The target is a DUF86 domain-containing protein, or possibly one domain of it. The binding site is largely helical and rich in acidic residues, with an aromatic side chain and a few basic ones among them. The binder is a 114-residue nanobody (VHH), numbered sequentially rather than by an antibody scheme. All structures and outcomes here are computed, and no affinity is measured.

Target sequence: MAQLSAYSEDLYELVAALDDRGVLRSGEREAWEEGIDDADEISELRTTEEALHKAMLNREGVTEVVSKHTAERTQAFV

Starting binder: QVQLVESGGGLVQAGGSLRLSCAASGSTSRIILMGWYRQAPGKQRELVAAIFSGGSIIYADSVKGRFTLSRDNAKNTVYLQMNSLKPEDTAVYYCNVLQGRDYWGQGTQVTVSS

Predicted starting complex, target first:
């Protein structure tokens, strides 16, 4: 199994958690999912994740979601 | 390899407008995302606006309604129309292309005086 699939699923879960918490604006979930779907390499997913974090900077609720997600999913990449 | 050519920065009075452009050339297949980041002195680089391959566009909250990103698909070029500029928009603006890895422009200074 490639690390790409596991990382892709992890990013999908992060985007879903942000959406569920109300952090995302209308249409943003679909945009980020499009970016995740288009990624063919780990480096593309990492830069997509970086872009996501920078786009969410200072939005209410983002720190809580990101902190929880990071703690729960750190092992997914082993 | 991808080469990025940025233009359009400069000095402008508060309330004014600027239009940035960024053209990508070279091996430009499979561009996932094109857009703009900015970095003010002593702050982290932040995403300003980006357009995904399918046409979806995202904006930072601080610029939404004032900045408009557009793309010319035939030229692999994005434009950032910046209206109602504020002193807090002062930063170096970087074009960014995500394609296998990050590609970055050299940066263009935007300075908004009060």
């Amino acid at each position: 199994m490639a690390q790409l699939s596991a990382y892709s699923e992890d990013l999908y879960e992060l985007v879903a958690a942000l959406d569920d918490r109300g952090v995302l604006r209308s249409g943003e979930r679909e945009a980020w999912e499009e970016g995740i779907d288009d990624a063919d390499e780990i480096s593309e997913l990492r830069t997509t994740e970086e872009a996501l974090h920078k786009a969410m900077l200072n939005r209410e609720g983002v720190t809580e979601v990101v902190s929880k997600h990071t703690a729960e999913r750190t092992q997914a990449f082993v | 390899q991808v080469q990025l050519v940025e233009s359009g920065g400069g000095l402008v009075q508060a309330g004014g407008s600027l239009r940035l452009s960024c053209a990508a050339s070279g091996s430009t297949s499979r561009i996932i995302l094109m857009g703009w980041y900015r970095q003010a002195p002593g702050k982290q680089r932040e995403l300003v606006a980006a357009i995904f391959s399918g046409g979806s566009i995202i904006y930072a909250d601080s610029v939404k309604g004032r900045f408009t990103l557009s793309r010319d698909n035939a030229k692999n070029t994005v434009y950032l129309q910046m209206n109602s500029l504020k002193p807090e928009d002062t930063a170096v603006y970087y074009c960014n292309v995500l394609q296998g890895r990050d590609y970055w422009g050299q940066g263009t200074q935007v300075t908004v005086s009060s």

In the starting model, the binder's CDR2 lies along the target helix bearing E28, A31, W32, E34, G35 and D38. CDR1 reaches the loop at A39 and D40, CDR3 meets the next helix from S43 to T48, and the framework touches R25, K54 and A55. Each variant is made from the best design so far, called the parent, and compared with it.

If the binder is given S56R/L98Y, it is predicted to bind much less strongly. In the parent, CDR2 residue S56 rests against target A31 and hydrogen-bonds to E34, while CDR3 residue L98 packs on target T47 and T48. Both replacements are bulkier and may crowd these contacts. The variant has no reliable pose, and the pair does not show which mutation is responsible.

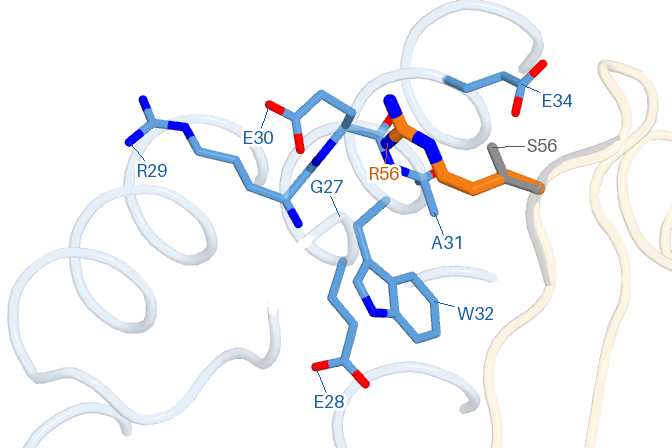
S56R overlaid on the parent's pose near target A31, W32 and E34, with the old side chain gray, the new one orange and target residues blue. These views use one predicted model apiece and draw its polar contacts as dashes; a bond that most other predictions lack is treated as absent in the text.

After L98F, the binder is expected to bind far more loosely. Phenylalanine keeps the leucine's hydrophobic character, but the model no longer settles on a placement. A rigid ring may need more room than target T47 and T48 leave.

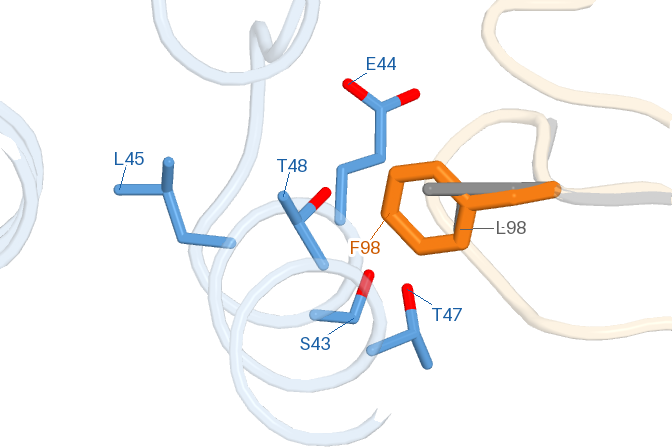
L98F overlaid on the parent's pose beside target E44, T47 and T48.

The R30N/G100F variant loses a great deal of predicted affinity. Binder R30, in CDR1, forms a salt bridge with target D40 that neutral asparagine cannot make. G100, in CDR3, makes backbone hydrogen bonds to target S43 and E44, and its replacement brings a nonpolar ring to a polar patch. With no dependable pose, either change could be the cause.

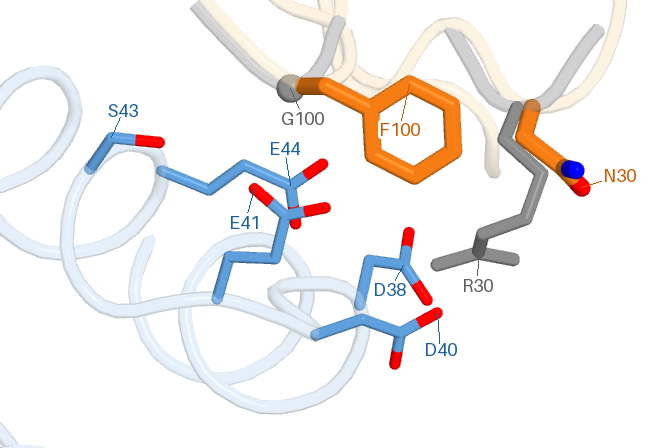
R30N/G100F overlaid on the parent's pose near target D40, E41, S43 and E44.

With G55M/Y59F, the binder is predicted to underperform the parent. Both CDR2 positions are peripheral: G55 only grazes target E34, and Y59 is in faint contact with target E28 and R59. Such light contacts do not explain the loss, and the variant's placement is uncertain.

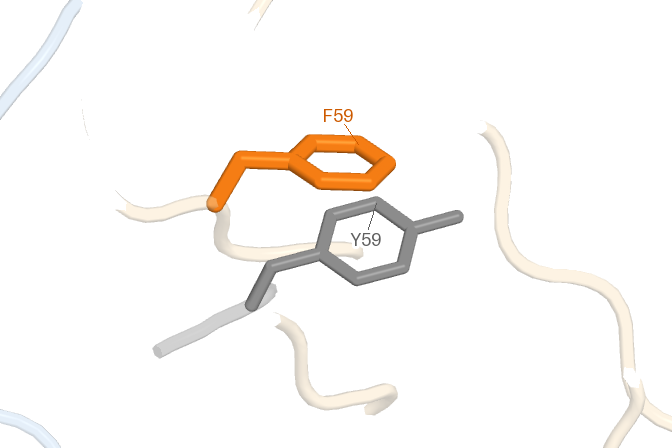
Y59F in close-up, with no target residue near enough to be drawn.

L98Y alone, compared with the parent, produces much looser predicted binding. No convincing pose replaces the leucine's packing on target T47 and T48. Tyrosine fares like phenylalanine, which suggests that the ring is the difficulty. This mutation is enough to account for the S56R/L98Y result, so the effect of S56R remains unknown.

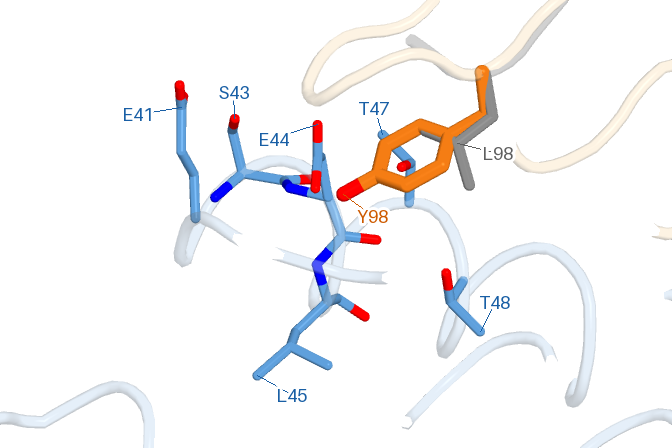
L98Y overlaid on the parent's pose beside target E44, T47 and T48.

If the binder carries I32W, it is expected to bind less strongly. The CDR1 isoleucine sits against target D38, A39 and E44, where one helix turns toward the next. The much larger indole may fit poorly there, though the variant's pose is too uncertain to show this.

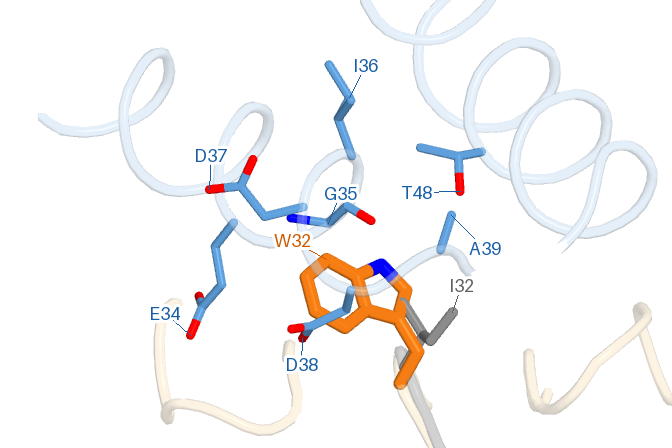
I32W overlaid on the parent's pose near target G35, D38 and A39.

After I32L/S53E, the binder is predicted to bind much more weakly, and the model cannot place it reliably. Leucine changes the branching of the side chain that meets target D38, A39 and E44. Glutamate replaces a CDR2 serine that hydrogen-bonds to target D38, putting like charges together. Repulsion is a plausible cause, but neither mutation is tested alone.

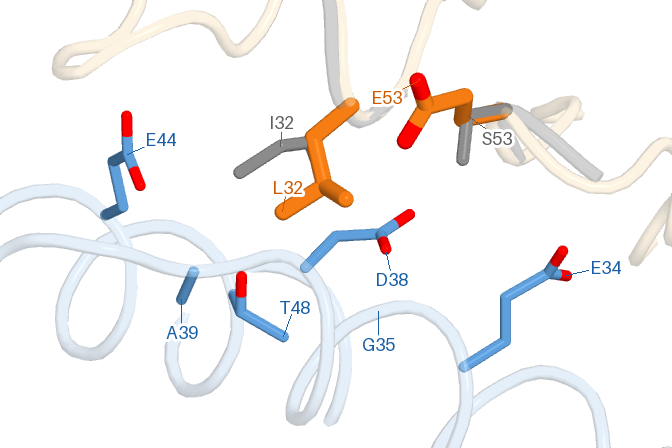
I32L/S53E overlaid on the parent's pose near target E34, D38, A39 and E44.

The L98M/G100F variant shows a large drop in computed affinity. Methionine is a longer, more flexible substitute for the leucine on target T47 and T48, and phenylalanine again replaces the glycine beside target S43 and E44. No trustworthy pose emerges. G100F is shared with an earlier unfavorable pair, so this says little about methionine itself.

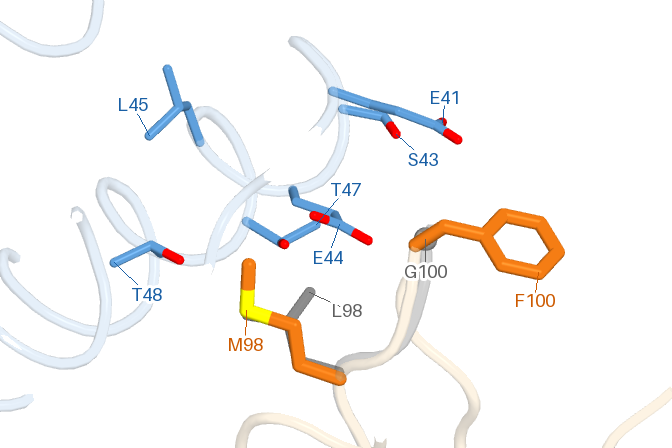
L98M/G100F overlaid on the parent's pose near target S43, E44, T47 and T48.

Assessed alone, G55M is predicted to underperform the parent, much as it does with Y59F. The glycine has only a glancing contact with target E34, and the variant has no settled pose. One possibility is that the CDR2 turn needs a backbone conformation that glycine adopts more easily than other residues.

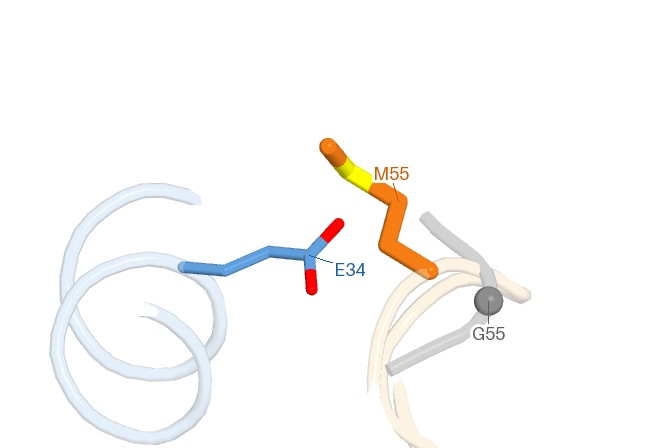
G55M overlaid on the parent's pose beside target E34.

G54R, compared with the parent, produces tighter predicted binding. The CDR2 glycine offers only a backbone hydrogen bond to target E34. Arginine instead lies against E34 and forms salt bridges with target D37 and D38. A long, positively charged side chain suits this cluster of carboxylates, which probably explains the gain. The G54R design becomes the parent.

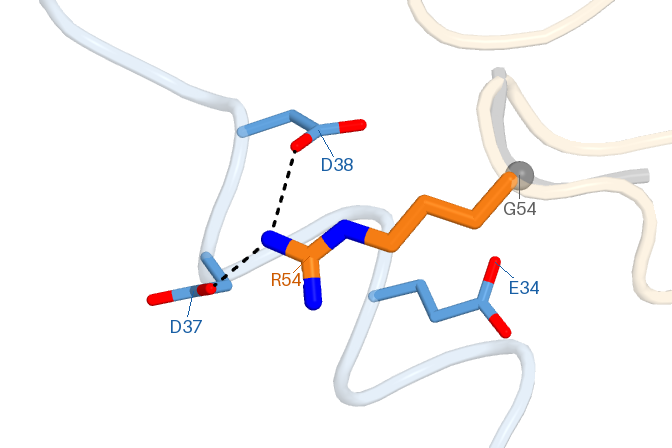
G54R beside target E34, D37 and D38.

If F52W/G55R is added to this parent, the binder is predicted to bind far less strongly. F52, in CDR2, covers target A31, W32, E34 and G35, where the small alanine and glycine let a ring sit close to the helix. Tryptophan may be too large for that space, and G55R removes the glycine near E34 whose replacement has already proved costly. The pose is unreliable and the two effects cannot be separated.

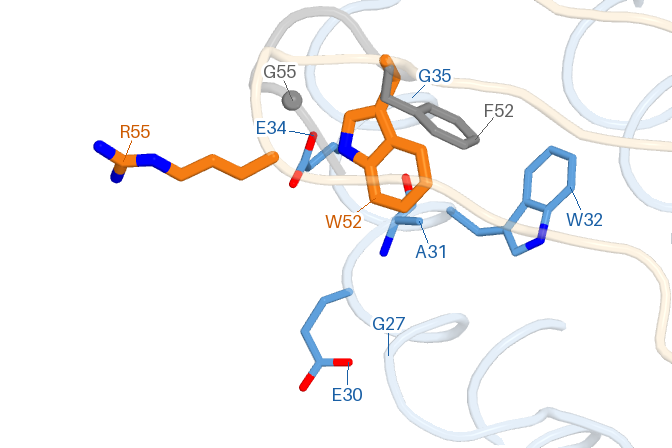
F52W/G55R overlaid on the parent's pose near target A31, W32, E34 and G35.

After L98F on the G54R background, the binder is again expected to bind much more loosely. The parent's leucine still packs on target T47 and T48, while the variant cannot be placed with confidence. The added CDR2 salt bridges do not appear to compensate for a ring here.

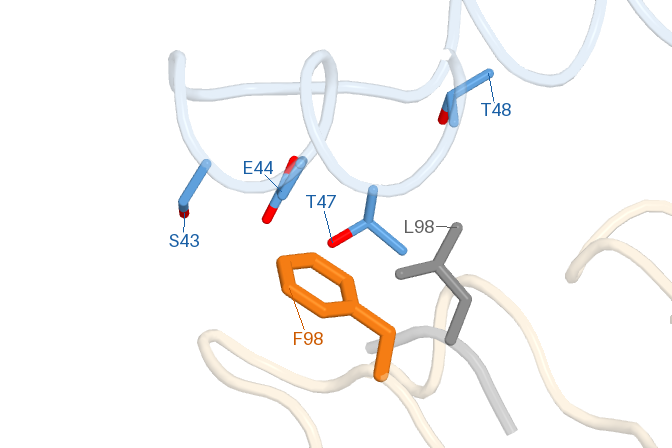
L98F near target S43, E44, T47 and T48.

The S56T variant loses predicted affinity. Like serine, threonine packs on target A31 and hydrogen-bonds to E34, so the contacts do not explain the decline. Its extra methyl group may subtly strain the loop or the fit.

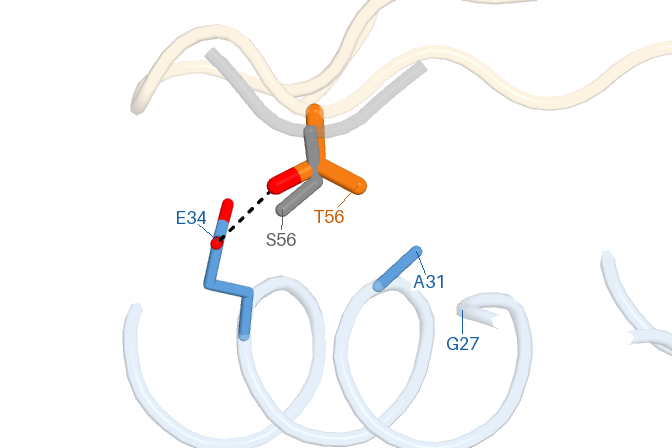
S56T beside target G27, A31 and E34.

With G100F alone, the binder is predicted to fall far below the parent. The glycine now just brushes target S43, E44 and T47, and the variant yields no credible pose. A nonpolar ring is probably a poor match for this acidic surface. G100F could account for both earlier pairs that contain it, leaving R30N and L98M unresolved.

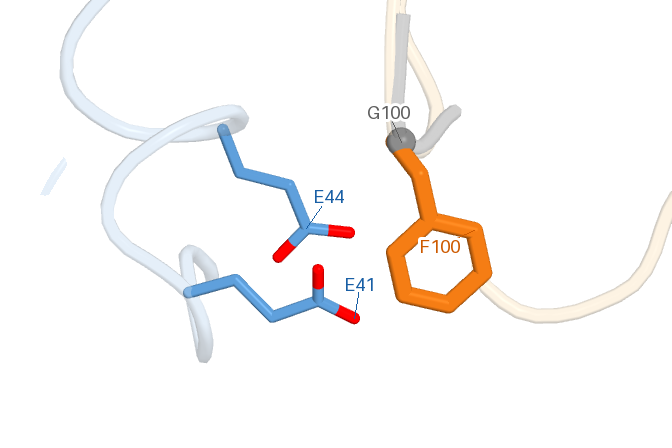
G100F overlaid on the parent's pose near target E41 and E44.

F52E/L98R, compared with the parent, produces far looser predicted binding and no secure placement. Glutamate removes the ring that covers target A31, W32 and G35 and adds negative charge near E34. Arginine puts a long, charged side chain where leucine meets target T47 and T48. Either could disrupt the interface.

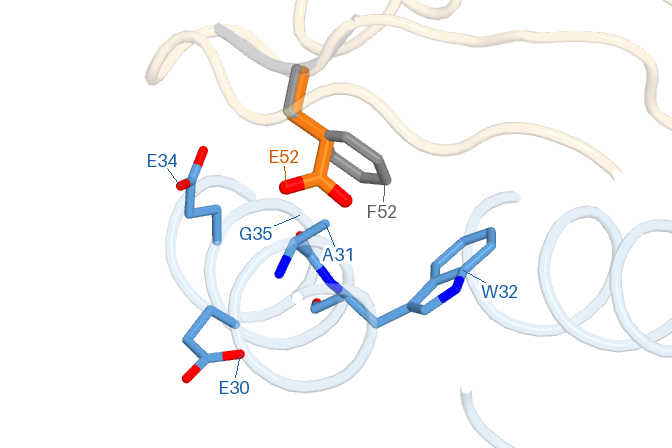
F52E overlaid on the parent's pose near target A31, W32, E34 and G35.

If the binder is given G100K, it is expected to bind more strongly. Where glycine makes only light contact with target S43, E44 and T47, lysine reaches target E41, packing against it and forming a salt bridge. Nearby, binder L98 gains contact with target A51, and binder Q99 gains a backbone hydrogen bond to T47. The contrast with phenylalanine suggests that this position accepts a large side chain if it is flexible and complements the local charge. G100K joins G54R in the parent.

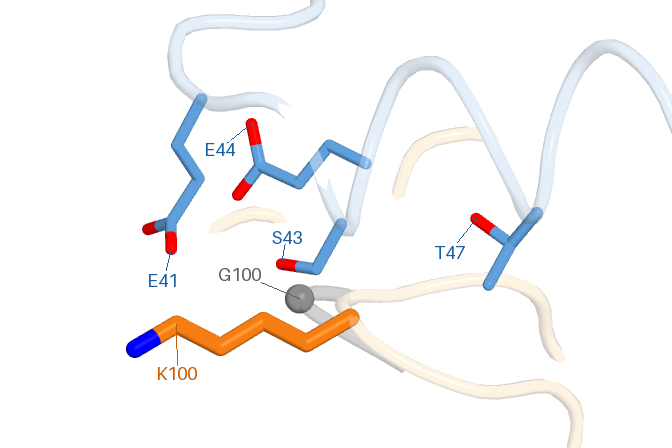
G100K near target E41, S43, E44 and T47.

After L33I/L98G, the binder is predicted to bind more tightly. In CDR1, isoleucine packs on target W32 just as leucine does. In CDR3, glycine gives up the leucine's packing on target T47 and A51 and keeps only a slight contact with T47, while binder N96 gains a hydrogen bond to target K54. Removing bulk may let CDR3 settle differently, which would fit the poor results with larger residues at 98. Neither mutation is isolated, so the credit stays with the pair, and both are kept.

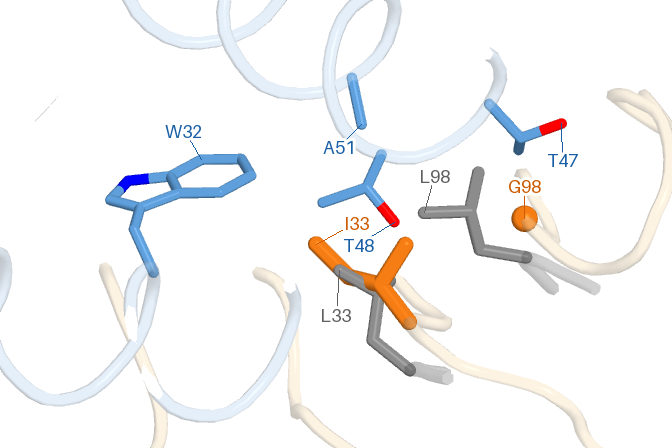
L33I/L98G with target W32, T47, T48 and A51.

The best design overall is L33I/G54R/L98G/G100K. It has a confidently modelled interface and is predicted to bind much more strongly than the starting nanobody.

Final binder: QVQLVESGGGLVQAGGSLRLSCAASGSTSRIIIMGWYRQAPGKQRELVAAIFSRGSIIYADSVKGRFTLSRDNAKNTVYLQMNSLKPEDTAVYYCNVGQKRDYWGQGTQVTVSS

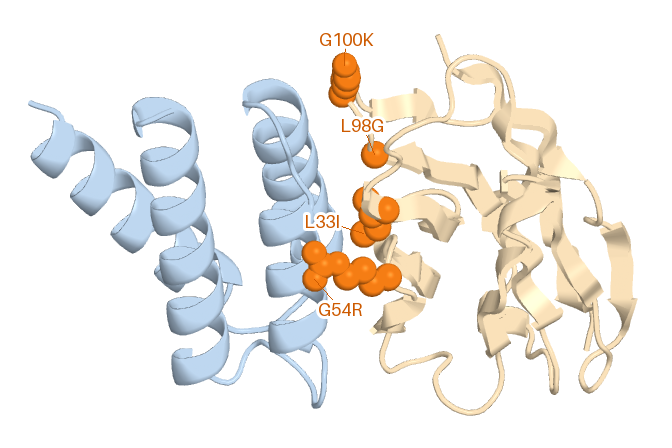
The whole final complex, with the target pale blue, the binder pale orange and side chains that differ from the start as orange spheres.

For this target, the predictions favor long, basic side chains that reach its acidic clusters. Binder R54 pairs with target D37 and D38, and K100 with E41, and each helps as a single mutation. The retained R30 pairs with target D40 and E44. These charges flank a hydrophobic center, where binder I33, F52 and I58 meet target W32 and I32 rests on G35 and D38. Small hydroxyl side chains at binder positions 53 and 56 supply hydrogen bonds to target D38 and E34.

The site's basic residues also have partners in the final model. Target K54 packs against binder Y37 and W104, hydrogen-bonds to N96 and forms a salt bridge with D102. Target R25 pairs with binder D61, and binder L47 covers target A55.

The predictions favor keeping glycine at binder position 55 and serine at 56, and they support glycine at 98 when it comes with I33. They disfavor aromatic replacements at 32, 98 and 100, methionine at 55 and threonine at 56. Acidic residues at 52 or 53 and tryptophan at 52 also look unpromising, though that evidence comes only from paired mutations.